The target was mycoredoxin from unclassified Caldilineaceae.

Target sequence: MSDQKDSQVVVYSTTWCPDCIMAKKVLDSMKVDYTDINIEQDPDAVETVLSINNGSRSVPTIVFADGSTLTEPSVVVLRNRIEELSLAG

Starting minibinder: ELLDLALEILEDVYETGVENFKKMSPKDYERFAESFYQLFKKFLNDILDGSSESRRRLQKKYEDLMERFYREFKNEGKFFYFYFLFLQ

Predicted starting complex, target first:
Amino acid sequence: MSDQKDSQVVVYSTTWCPDCIMAKKVLDSMKVDYTDINIEQDPDAVETVLSINNGSRSVPTIVFADGSTLTEPSVVVLRNRIEELSLAG
Amino acid sequence: ELLDLALEILEDVYETGVENFKKMSPKDYERFAESFYQLFKKFLNDILDGSSESRRRLQKKYEDLMERFYREFKNEGKFFYFYFLFLQ
Repeated sequence: MSDQKDSQVVVYSTTWCPDCIMAKKVLDSMKVDYTDINIEQDPDAVETVLSINNGSRSVPTIVFADGSTLTEPSVVVLRNRIEELSLAG
Repeated sequence: ELLDLALEILEDVYETGVENFKKMSPKDYERFAESFYQLFKKFLNDILDGSSESRRRLQKKYEDLMERFYREFKNEGKFFYFYFLFLQ
């Protein structure tokens, strides 16, 4: 039975993306489980990112289980959201 | 703590660039290098405590990574193009 932990935080990313590496390292450092979706090979993922970002393919775009999102967050903004949602492991 | 995480992230981004260097087209590397520089600038802005030591350590780290890249890749066919981008 596949767990659903991967769906609690979703990171939309692309290849060779320093900001995406930063976001994932922040999540790793706080021991947050997440699913990484590379949008370059996933048209549905692109549509999701465009919808969240009003027509912009901005990455990283991070979607939390409560429905909130962060687009291209700073380290501080991302850490604060993780703490606010009690996602740190 | 925030400074230490930023330094680690810069190292990891650098290592990603180096590990994938041969897979990157010149344009891919240009975008990567530009984005890496912008990430560094974002960290400088995020370290808002005004600590000149924290800013100095972050700047030093970036410069050390650029020097490391130059030393390891100065003889590569692609090197000159990529090195120039890092000097922006």

All the complexes described here were modeled, so both structures and binding outcomes are predictions, not measurements.

The first design made the replacement Phe43→Tyr in the binder's second helix, where phenylalanine lay against target Met22 and Val75. Predicted affinity fell relative to the starting binder, which remained the reference, the best design so far and the basis for the next. Tyrosine kept only the Val75 contact, and binder Leu2 lost its own contact with that valine. The hydroxyl probably suited this nonpolar patch poorly.

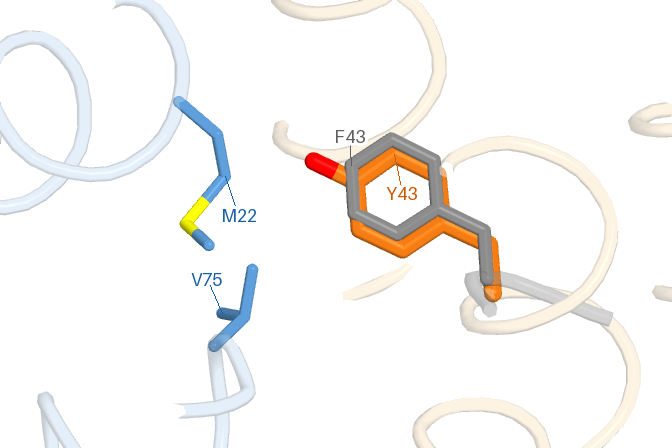
Phe43→Tyr, with the old side chain in gray, the new one in orange, and target Met22 and Val75 in blue. Each close-up shows one of several predicted models, with close polar atoms joined by dashes; only those that persist from model to model count as bonds in the text.

Leu2→Ile, Ile9→Val and Thr16→Ser came together in helix 1. On the target, Leu2 had touched Val75 and Val76, Ile9 had touched Met22 and Lys25, and Thr16 had met Ile21. Predicted affinity hardly moved. Val9 kept both partners, while Ile2 and Ser16 only grazed the target. A new contact between binder Leu5 and target Val75 may have compensated.

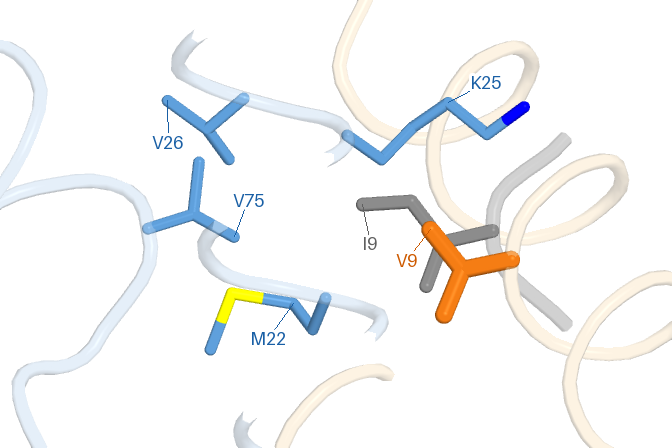
Ile9→Val beside target Met22, Lys25, Val26 and Val75.

Next, Leu2→Val was combined with Leu39→Phe and Lys42→Ala in helix 2. Leu2 had rested on target Val75 and Val76, Leu39 on Pro18 and Met22, and Lys42 had formed a salt bridge with Asp19. The set was predicted to be harmless, but was not kept. Val2 and Ala42 disengaged, while Phe39 added target Asp19 to its neighbors, perhaps offsetting the missing salt bridge with broader packing.

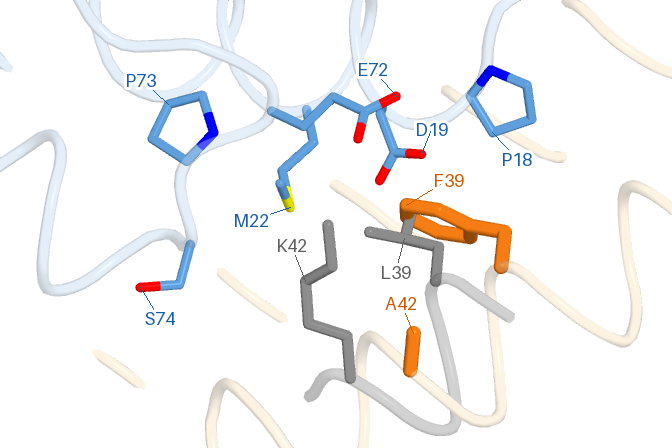
Leu39→Phe and Lys42→Ala near target Pro18, Asp19 and Met22.

Asp46→Glu lengthened a helix 2 side chain that had only brushed target Ser74 and Val75. Predicted affinity rose, and this became the reference. Glutamate lay against Ser74 and hydrogen-bonded to it, suggesting that the extra reach helped the carboxylate engage this target loop.

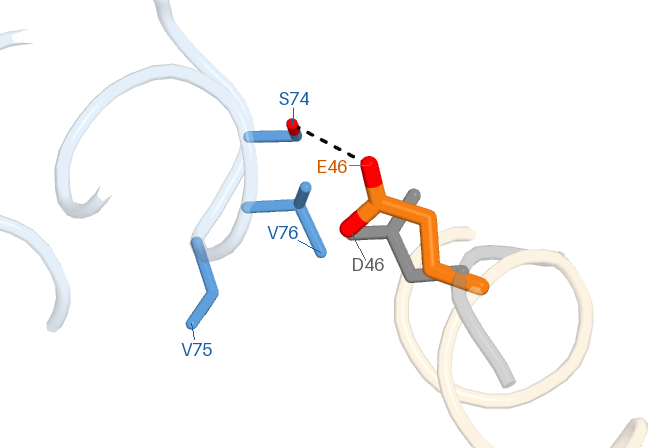
Asp46→Glu with target Ser74, Val75 and Val76.

Asn20→Gln, Phe32→Gln and Lys42→Arg spanned the first two helices. Asn20 had hydrogen-bonded to target Trp16, Phe32 had touched Trp16 and Pro18, and Lys42 had met Asp19 and Ser74. The result was a predicted loss. Arginine preserved the salt bridge, but Gln20 lacked the hydrogen bond, Gln32 missed Pro18, and binder Glu46 lost its bond to Ser74. Any of these could have contributed.

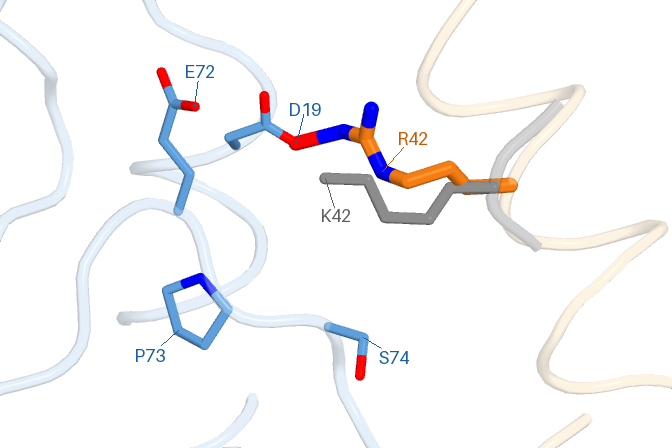
Lys42→Arg facing target Asp19, Glu72, Pro73 and Ser74.

Another design joined Glu8→Gly and Thr16→Gln in helix 1 with Leu39→Met. Glu8 had paired with target Lys25, Thr16 had touched Trp16 and Ile21, and Leu39 had covered Pro18 and Met22. Predicted affinity fell sharply. Met39 retained both partners and Gln16 kept Ile21, but Gly8 made no lasting contact. Losing a salt bridge while placing flexible glycine in a helix was a plausible cause, though it was not tested alone.

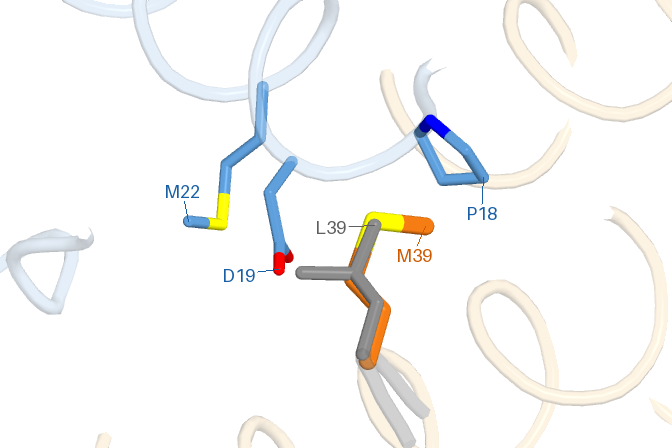
Leu39→Met next to target Pro18, Asp19 and Met22.

Asn20→Phe put an aromatic ring where the binder's amide had hydrogen-bonded to target Trp16. It was predicted to be harmful. The ring touched target Thr15 and Trp16 but could not make that bond, and binder Met24 and Asp28 lost contact with the tryptophan. Its bulk may have disturbed the surrounding fit.

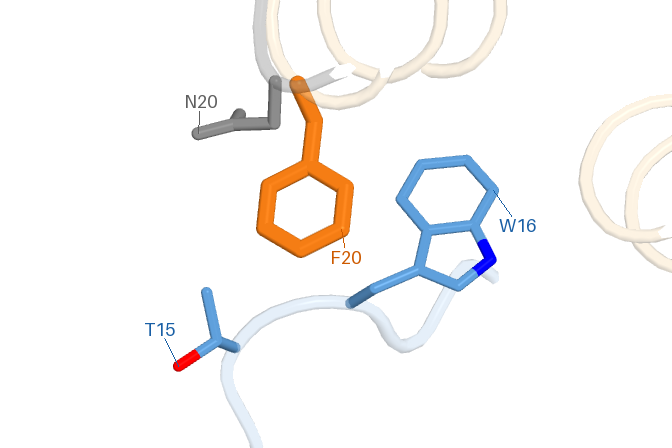
Asn20→Phe alongside target Thr15 and Trp16.

Ile9→Trp, Phe32→Glu and Lys42→His were tried together. Ile9 had sat against target Met22 and Lys25, Phe32 against Trp16 and Pro18, and Lys42 against Asp19 and Ser74. A large predicted loss followed. The binder could not be placed reliably, leaving its new contacts unknown. Crowding at position 9 and a charge facing nonpolar rings at 32 were possible explanations.

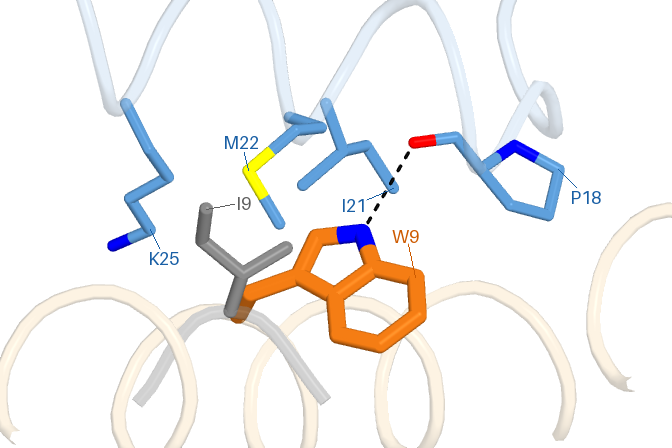
Ile9→Trp with target Pro18, Ile21, Met22 and Lys25.

Met24→Ala shortened a residue in the loop between the binder's first two helices, where it had leaned on target Trp16. This was expected to reduce affinity greatly. Alanine still touched Trp16, although binder Leu39 lost target Pro18. The contacts did not fully explain so large an effect; methionine may have helped seat the neighboring helices.

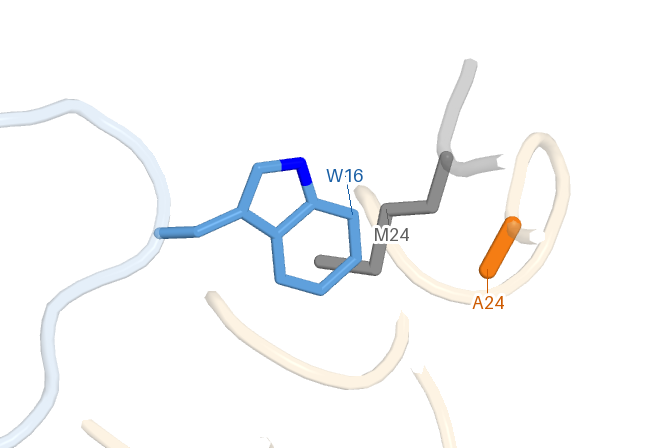
Met24→Ala beside target Trp16.

Ser35→Gly, Phe43→Met and Glu46→Asp all lay in helix 2. Ser35 had touched target Pro18, Phe43 had met Met22 and Val75, and Glu46 had bonded to Ser74. Together they gave a predicted gain and formed the new reference. Gly35 only skimmed Pro18 and Met43 kept just Val75, but Asp46 now hydrogen-bonded to Ser74 and the backbone of target Val75 and Val76. Since aspartate had scarcely reached this loop in the starting binder, the accompanying replacements probably let it settle closer.

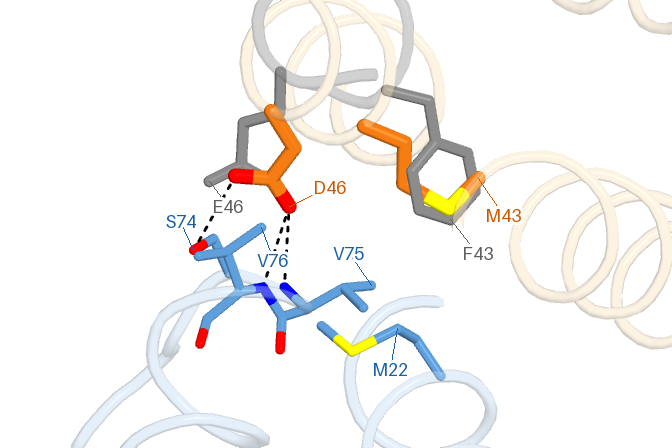
Glu46→Asp and Phe43→Met near target Met22, Ser74, Val75 and Val76.

Then came Asp12→Asn in helix 1, with Asn20→Leu and Asp46→Asn. Asp12 had formed a salt bridge with target Lys25, Asn20 had touched Trp16, and Asp46 had held Ser74 through Val76. Predicted affinity fell steeply. Leu20 contacted target Thr15 and Trp16, but the salt bridge vanished and Asn46 disengaged. This suggested that the carboxylates mattered, without separating their effects from that of Leu20.

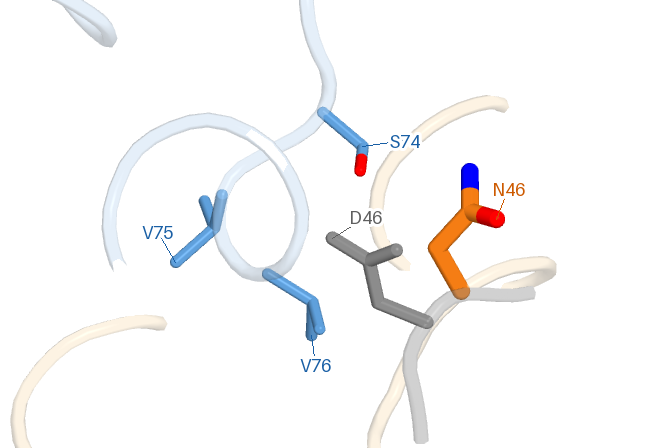
Asp46→Asn with target Ser74, Val75 and Val76.

Leu2→Thr, Leu5→Ala and Leu39→Gln replaced three binder leucines. The two in helix 1 had made glancing contacts, including with target Val75, while Leu39 had covered Pro18 and Met22. The combination was predicted to be very harmful. No dependable binding arrangement emerged. Removing so much hydrophobic surface may have undermined the interface or the binder's fold.

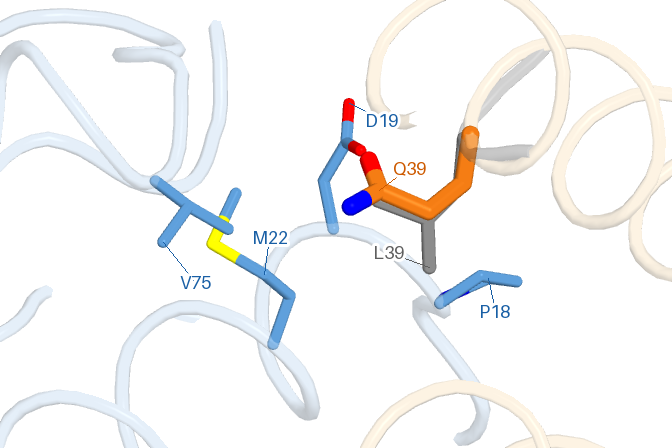
Leu39→Gln, overlaid on the earlier design's pose, with target Pro18, Asp19, Met22 and Val75.

Asp12→Glu extended the binder side chain paired with target Lys25. Predicted affinity was essentially unchanged, and the reference stood. Glutamate kept the salt bridge and also touched target Ile21, so charge seemed more important here than length.

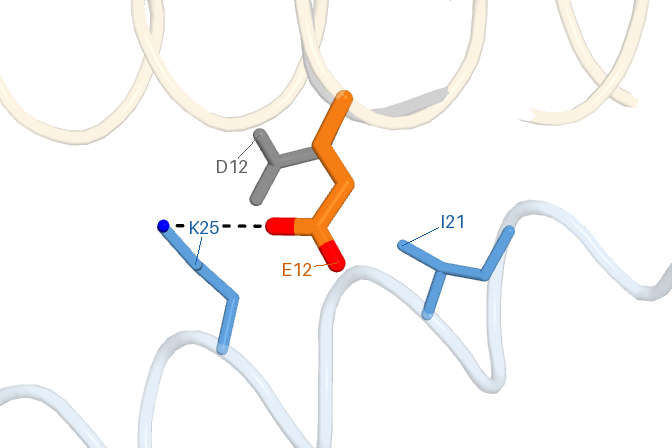
Asp12→Glu beside target Ile21 and Lys25.

Lys42→Arg returned with Glu63→Gln and Phe69→Tyr, two helix 3 positions without stable target contacts. Lys42 had engaged target Asp19, Ser74 and the backbone of Glu72 and Pro73. The design was predicted to be neutral and was not adopted. Arginine kept only the salt bridge, binder Asp46 lost part of its network, and both helix 3 residues stayed uninvolved. The contacts did not explain why those losses were tolerated.

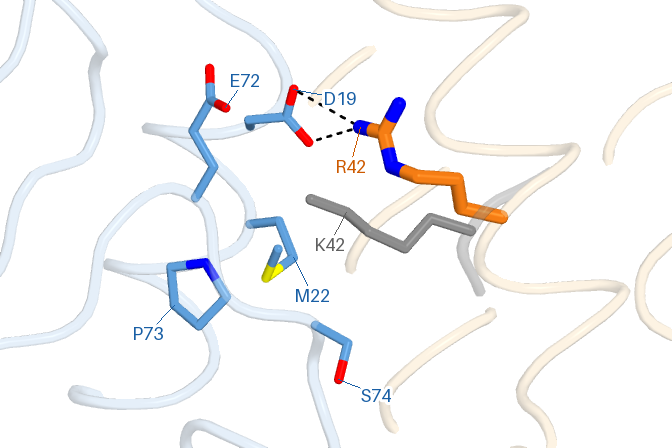
Lys42→Arg among target Asp19, Met22, Glu72, Pro73 and Ser74.

Ala6→Met and Thr16→Val in helix 1 accompanied Phe80→Val in helix 4. Only Thr16 had consistently touched the target, at Ile21. These replacements were expected to enhance affinity, and all passed into the reference. Val16 kept Ile21, Met6 grazed target Val75, and Val80 stayed off the interface, while binder Leu2 settled against target Val76. Better nonpolar matching along helix 1 was a likely reason, though no single replacement could be credited.

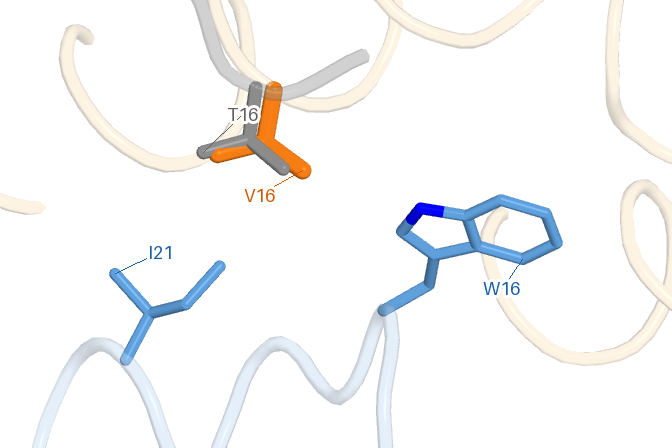
Binder Thr16→Val near target Trp16 and Ile21.

Glu76→Asp in a binder loop was joined by Gly77→Pro and Leu85→Phe in helix 4, none at a position with lasting target contact. Predicted affinity held level, leaving the reference in place. The new residues also stayed clear of the target, which probably explained the lack of effect.

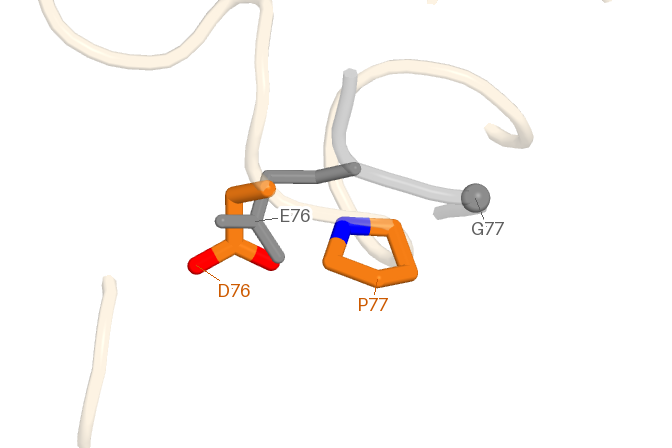
Glu76→Asp and Gly77→Pro, with no target residue near enough to show.

Gly50→Glu and Asn75→Gly altered binder loops, and Asp64→Glu altered helix 3, again where there had been no stable target contact. They were predicted to be harmless but were not carried forward. None gained a partner, so the interface was presumably little affected.

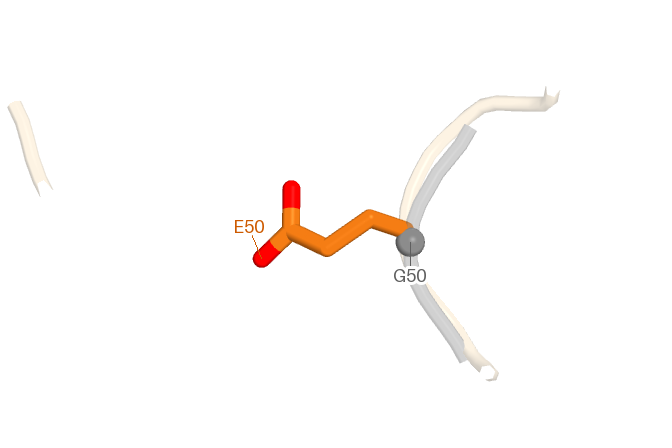
Gly50→Glu, with no target residue within drawing range.

The best design overall carried Ala6→Met, Thr16→Val, Ser35→Gly, Phe43→Met and Phe80→Val, with position 46 back at its original aspartate. Its predicted affinity was far above that of the starting binder, and its interface was modeled with confidence.

Final sequence: ELLDLMLEILEDVYEVGVENFKKMSPKDYERFAEGFYQLFKKMLNDILDGSSESRRRLQKKYEDLMERFYREFKNEGKFVYFYFLFLQ

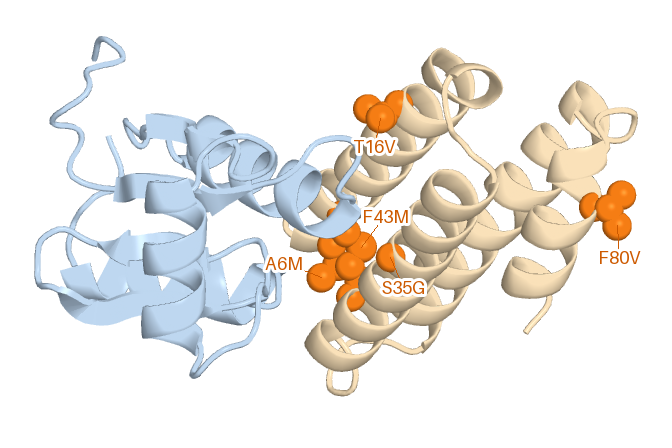
The whole final complex, with the target in pale blue, the binder in pale orange, and side chains differing from the start as orange spheres.

The predictions favored a nonpolar binder face over target Pro18, Ile21 and Met22, supplied by Ile9, Val13, Val16, Phe32 and Leu39, with binder Met43 and Leu2 covering target Val75 and Val76. Around target Trp16, they preferred the binder's small Asn20 amide and long Met24 side chain, alongside aromatic Phe32.

They also favored acidic binder residues at 8 and 12 facing target Lys25, with either Asp or Glu serving at 12, and a carboxylate at 46 positioned to bond with target Ser74 and the adjoining backbone. Binder Lys42 paired with target Asp19 but was replaceable in some combinations. The single replacements predicted to be worth avoiding were tyrosine at 43, phenylalanine at 20 and especially alanine at 24. Combined replacements argued, less directly, against removing the interface carboxylates or putting polar side chains at 32 and 39.